# Designing a minibinder against TsaE

A phenylalanine in a surface loop is the landmark of this site on TsaE, a tRNA threonylcarbamoyladenosine biosynthesis protein from Pseudomonadota. The binder is a 66-residue miniprotein. Every structure and binding effect described here is computed, not measured.

Target sequence: MAVFAPSQSDGSHQRSQRHHIGPPMPHHTLHPLPHFECHLDDEAATLLLGTALSQSLVTGMIIYLYGDLGAGKTTLVRGILRGLGYTSTVKSPTYHLVEAYSVFNLNLYHFDLYRFKNALEWEESGFSDYCGTESLCLIEWPEKGLPLLPPADVHIHLNEQDDGRSMHAVALTPLGARCVNKLIIC

Starting binder: MLKPKTIEDAREAAKEVVRQAKEEGLDIHAGLNLLMNTALNYLPPSDEKEIIEIAKEAKEKYLAEQ

Backbone model:
Amino acid sequence: MAVFAPSQSDGSHQRSQRHHIGPPMPHHTLHPLPHFECHLDDEAATLLLGTALSQSLVTGMIIYLYGDLGAGKTTLVRGILRGLGYTSTVKSPTYHLVEAYSVFNLNLYHFDLYRFKNALEWEESGFSDYCGTESLCLIEWPEKGLPLLPPADVHIHLNEQDDGRSMHAVALTPLGARCVNKLIIC
Amino acid sequence: MLKPKTIEDAREAAKEVVRQAKEEGLDIHAGLNLLMNTALNYLPPSDEKEIIEIAKEAKEKYLAEQ
């Protein structure tokens, strides 16, 4: 709560912990991670959110999609692809583990790890090569591949809520923050 | 789209976005947003105004040719 209590009171030795070994951990950098929350009434709302997210994407992003079966993770991906201008059928990757799309010379990889027996399948399948700085990776059921997955820039949680779904997006990196902050503004 | 390493890379990427929107029917707004967001993230902050102008000029060229 009061983690920002100003032990720095003036211009000289504003930090009472100046005797720290190495750079002090600036407490003011403990601001809440950038995040966005909303309620999604139905499938159409989930598609529209995906379209909105597509306007915030940055090449090289890795996004984890959390949520139970039927929470709308694949619907969100369809909305993202539609927003990027992809008009062909979006196939669910559950059976094949990954589907690849090319839009604007960007490779978008949509993983569904639901059927993983263990996390080693991530490395054994060579999937780490897909998630480079020149792609977009959307990973459903990321908990099945942890801790071997590349770190995400954004976590998206879709959970049941009364007459629809709740959506919560949290940025974990500066790259993710650029994406999530655009959602907060709208 | 490739991660731009220089402002000139961003200019070339903008030309390619316009070409793909015209020839492949892809959404010009989505492509230029992806370019701008990526360039703003990877290029120095001092390039911000030029990156925005690159995207704006590309959009205007595309619309003028429709």

At the start, binder residues V17, Q20 and L26 gather around that phenylalanine, target F104. The binder's helix 2 runs from target L84, past Q55 to T59, toward L175 and R178. Each candidate is made from, and compared with, the best design so far, called the template.

## Along binder helix 2

What does A30->L in helix 2 do? Predicted affinity is lower, and the template stands. A30 rests against target L84, whereas the leucine candidate cannot be placed reliably on the target. A larger hydrophobic side chain helps only where there is room, and this spot may have little.

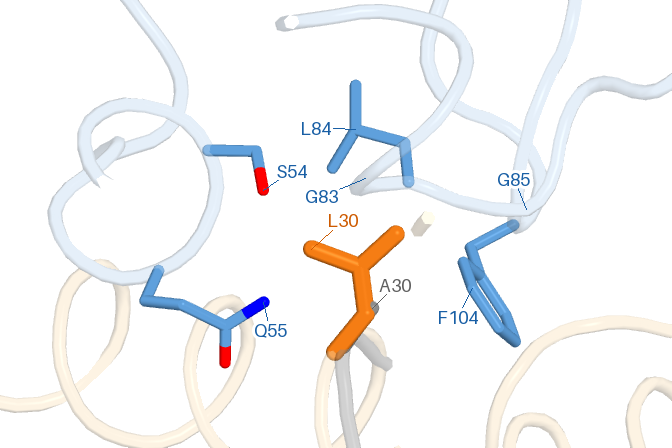
A30->L is overlaid on the earlier design's pose near target Q55, L84 and F104, with the old side chain gray, the new one orange and target residues blue. Only one of the repeated predictions is pictured each time, with dashes for its possible hydrogen bonds; some don't hold up in repeat predictions, and the text doesn't count them.

How does the helix 2 pair G31->W/N37->L fare? It is predicted to bind worse and is dropped. In the template, G31 just grazes target F104, while N37 hydrogen-bonds to target K182 and the backbone of Q55 and L57. The candidate has no dependable binding geometry. Tryptophan may crowd F104, and leucine cannot replace an amide's hydrogen bonds, but the two effects cannot be separated.

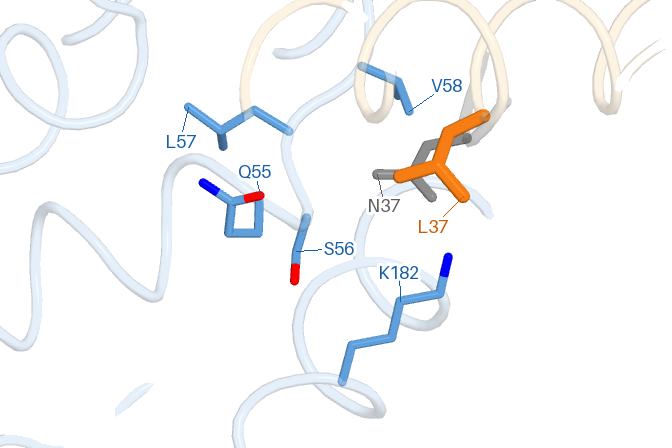
N37->L is shown with target Q55, L57 and K182.

What about N41->H, farther along the same helix? Predicted affinity is far higher, and this candidate becomes the template. Histidine lies against target V58, L175 and R178, just as asparagine does. Elsewhere, binder L2 loses touch with target E134, and binder L34 with target L57. These contacts do not explain the gain, though a flat aromatic ring may cover the largely nonpolar patch better than a small amide.

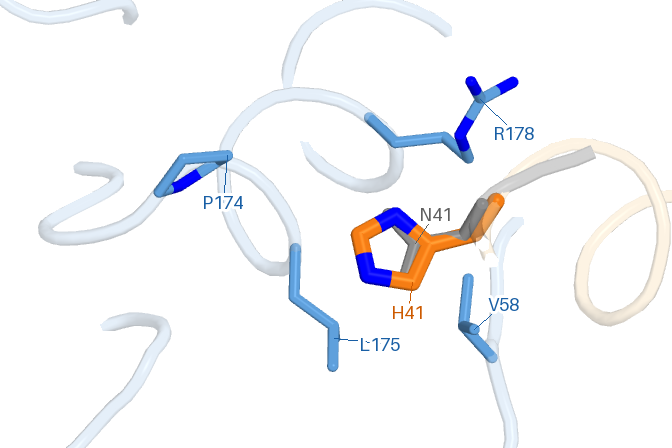
N41->H appears among target V58, P174, L175 and R178.

With H41 in place, what follows from N37->F? The candidate is predicted to bind far worse, so asparagine stays. Template N37 touches target S56 and hydrogen-bonds to Q55, L57 and K182; with phenylalanine, no convincing complex emerges. The ring has no donor or acceptor to offer the target's backbone, which probably leaves those polar groups unsatisfied.

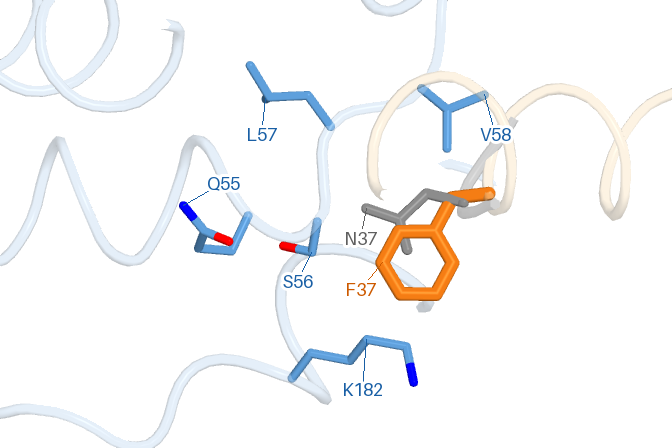
N37->F is drawn beside target Q55, S56, L57 and K182.

## Around target F104 and Q55

What happens with E16->Q/G31->D, in helices 1 and 2? Predicted affinity is much lower, and neither mutation is kept. Binder E16 only brushes target N105, as G31 does F104, and the candidate's placement is uncertain. Burying a carboxylate beside an aromatic ring could be costly, although a contribution from Q16 cannot be excluded.

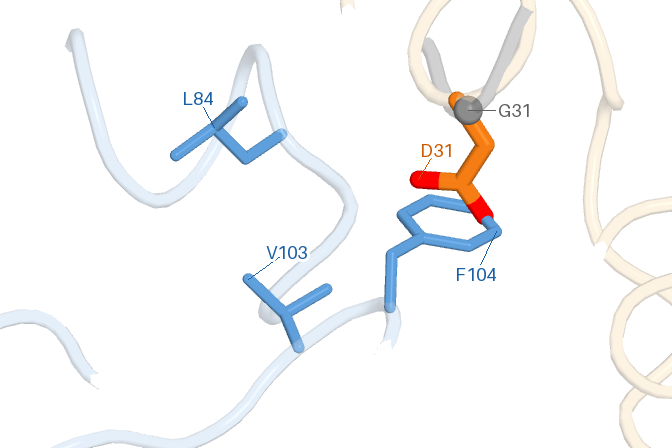
G31->D is superimposed on the earlier design's pose, near target L84, V103 and F104.

And G31->A by itself? This candidate is predicted to bind far worse, and the template keeps glycine. The added methyl turns a glancing approach to target F104 into real packing. Binder L2 also gains contact with target F104, K3 with target E134, and L34 with target L57. However, binder M1 loses its backbone hydrogen bonds to target T59, F104 and N105. Even a methyl may shift the fit around F104 enough to unseat the binder's N-terminus, a loss that new packing apparently does not repay.

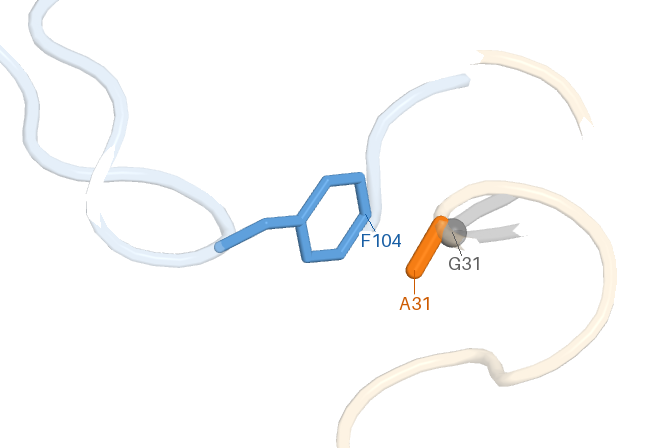
G31->A is shown next to target F104.

How does the binder respond to N37->M? Its predicted affinity is far lower, and the mutation is discarded. N37 links target K182 with the backbone of Q55 and L57, while the methionine candidate finds no trustworthy position. Methionine is flexible, so the result suggests that missing hydrogen bonds matter here, beyond any trouble fitting a rigid ring.

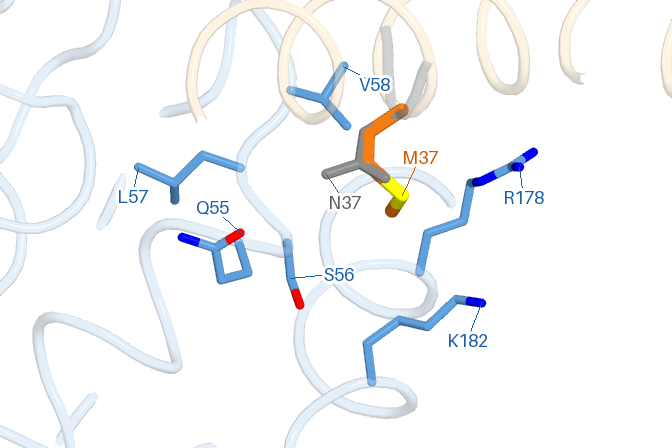
N37->M appears with target Q55, L57, R178 and K182.

What comes of Q20->A/A30->H, in helices 1 and 2? The pair is predicted to bind much worse, leaving the template unchanged. Binder Q20 lies against target F104 and hydrogen-bonds to N105, while A30 meets target L84. The new complex is too uncertain to yield contacts. Alanine removes the reach and amide of Q20, and histidine adds bulk at position 30; either or both could be responsible.

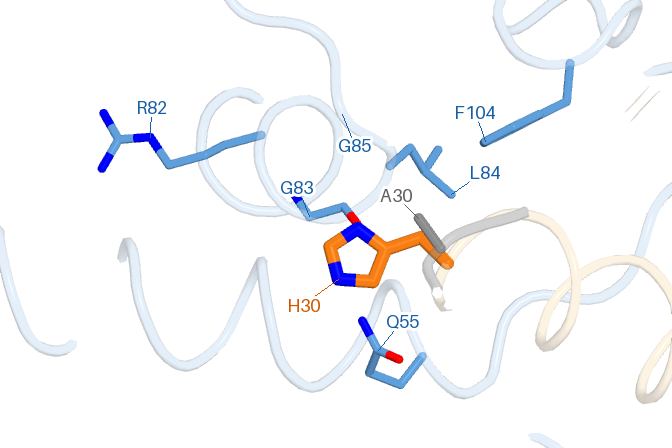
A30->H is drawn near target Q55, G83, L84 and F104.

Where does N37->S/H41->Q lead? Predicted affinity is far lower, so N37 and H41 remain. The mutations alter both the hydrogen-bonding side chain beside target Q55, L57 and K182 and the ring against target V58, L175 and R178. No reliable bound arrangement results. Serine may be too short and glutamine may cover the patch less well, but this candidate cannot apportion the loss.

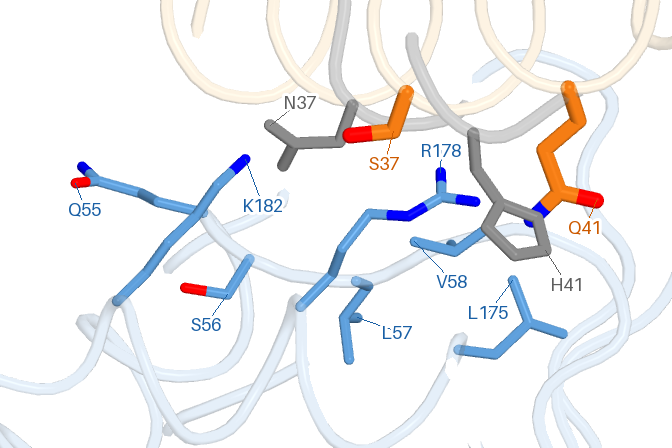
N37->S/H41->Q is shown with target Q55, L57, V58, L175, R178 and K182.

## The patch at target L84 and L106

What is the effect of E16->R/L34->S? The candidate is predicted to bind far worse and is set aside. E16 sits at the rim, scarcely reaching target N105, whereas L34 in helix 2 rests on target L106. The candidate cannot be positioned with confidence. Trading a hydrophobic side chain for a small hydroxyl seems the likelier cause, though the arginine is not tested separately.

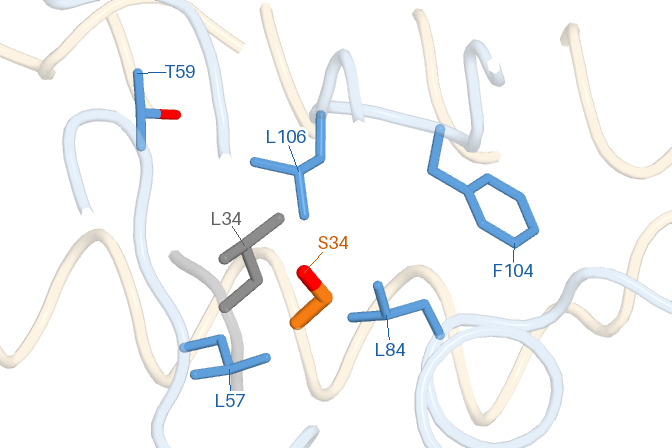
L34->S appears among target L57, T59, L84, F104 and L106.

What does A30->L do now that the template carries H41? Predicted affinity is much lower, and alanine is retained. Once more, a defined contact with target L84 gives way to an uncertain complex. A loss in both backgrounds strengthens the inference that the helix passes too close to the target here to admit leucine.

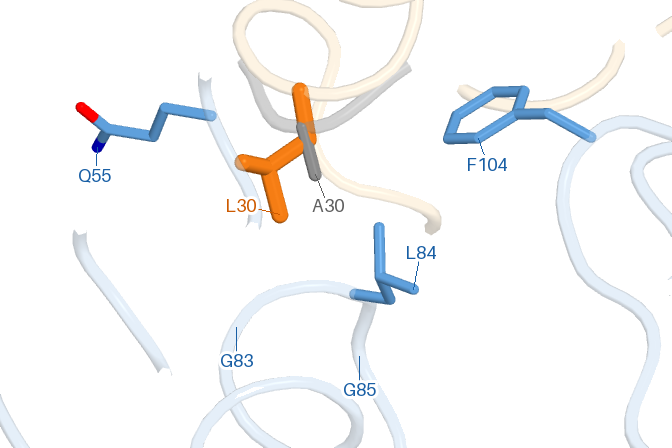
A30->L is drawn with target Q55, G83, L84, G85 and F104.

How does G31->L, one residue along, compare with the template? It is predicted to bind far worse and goes no further. Glycine lets helix 2 skim target F104, while leucine gives no credible placement. Every replacement so far, whether small, bulky or charged, belongs to a poorer candidate, which suggests that lacking a side chain is what suits this position.

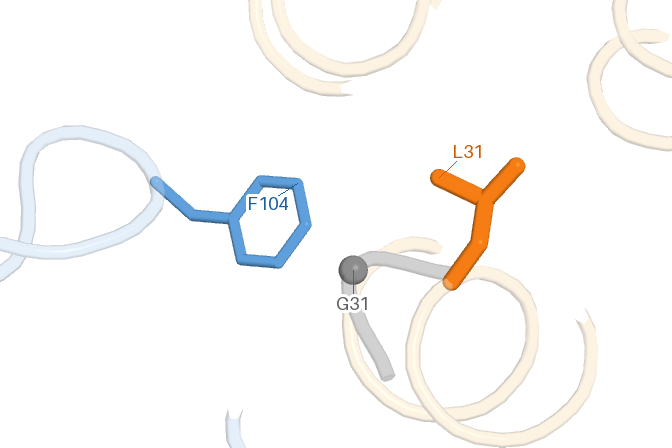
G31->L is overlaid on the earlier design's pose beside target F104.

What about D27->S/M36->E, in the loop before helix 2 and in the helix itself? Predicted affinity is higher, and both mutations enter the template. D27 hardly reaches target F104, but S27 settles against target L84 and forms a backbone-to-backbone hydrogen bond with it. Neither M36 nor E36 holds a lasting contact with the target. Binder L26 gains packing with target G85 and V103, and N33 with target Q55, while N37 no longer packs against target S56, nor T38 against target V58. A small neutral serine may let the loop approach more closely. Still, glutamate could act indirectly, so neither mutation earns the credit alone.

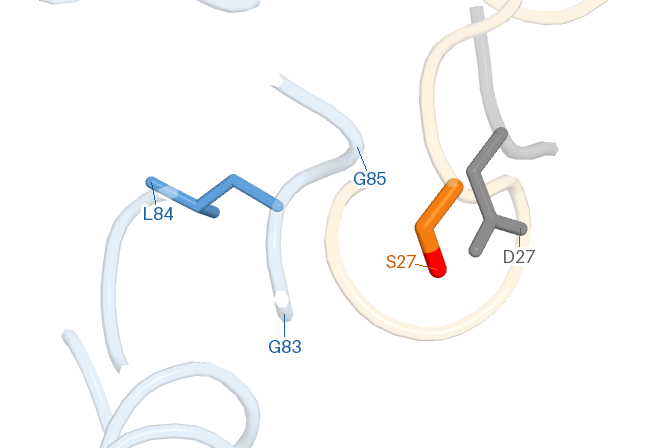
D27->S is shown beside target G83, L84 and G85.

## Beside target R178 and K182

What does L40->E in helix 2 bring? Predicted affinity is about the same, and the template keeps leucine. Both residues hydrogen-bond to target R178 through their backbone, and glutamate adds a salt bridge to it. Binder Q20 also gains a hydrogen bond to the backbone of target F104. Charged groups must give up water to pair, which may explain why the bridge brings no clear benefit.

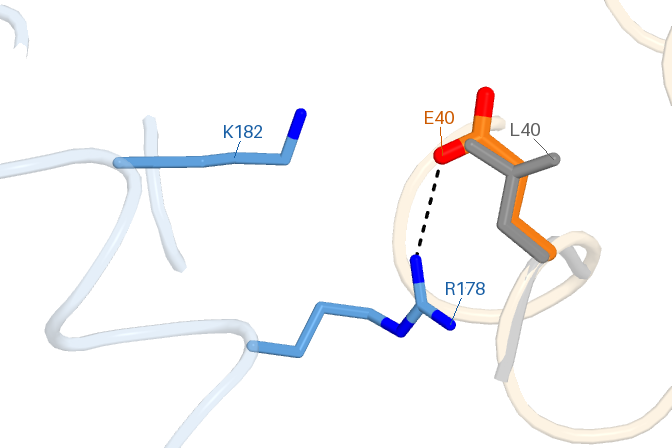
L40->E appears with target R178 and K182.

How does N37->S fare on its own? It is predicted to bind far worse, and asparagine stays. Serine keeps a hydrogen bond to target K182 but loses the packing against it, along with the bonds to the backbone of target Q55 and L57. Polarity alone seems insufficient: the longer amide, with its separate donor and acceptor, can span partners that a short hydroxyl cannot.

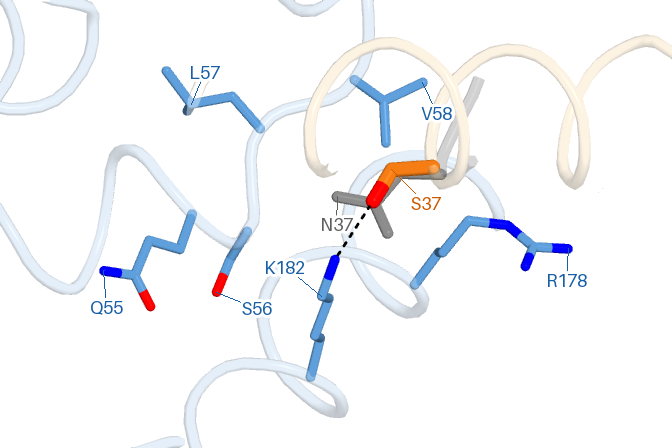
N37->S is drawn with target Q55, S56, L57 and K182.

## The whole interface

The best design carries D27->S/M36->E/N41->H. It is predicted to bind far better than the starting binder, and its interface is modelled with confidence.

Final binder: MLKPKTIEDAREAAKEVVRQAKEEGLSIHAGLNLLENTALHYLPPSDEKEIIEIAKEAKEKYLAEQ

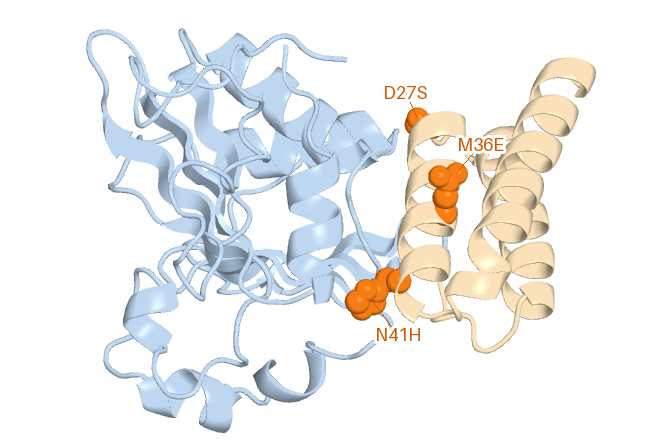
The final complex shows the target in pale blue and the binder in pale orange, with the side chains changed by D27->S/M36->E/N41->H as orange spheres.

The predictions favor a binder that satisfies the target's exposed backbone. Binder N37 bonds to the backbone of target Q55 and L57, T38 and Y42 to that of T59, M1 to that of F104 and N105, and S27 to that of L84. Asparagine is strongly preferred at position 37, where hydrophobic replacements and serine lower predicted affinity. Serine at 27 is supported only together with E36.

For packing, the predictions favor histidine at binder position 41, against target V58, P174, L175 and R178. Binder L34 meets target L57, V58 and L106, while V17, Q20 and L26 surround target F104. Keeping these is sensible, although L34 and Q20 are changed only in paired mutations, and V17 and L26 are untested.

Where helix 2 passes target L84 and F104, the predictions favor alanine at binder position 30 and glycine at 31. Avoid adding bulk there, and do not assume that an extra contact, even a salt bridge to target R178, raises predicted affinity.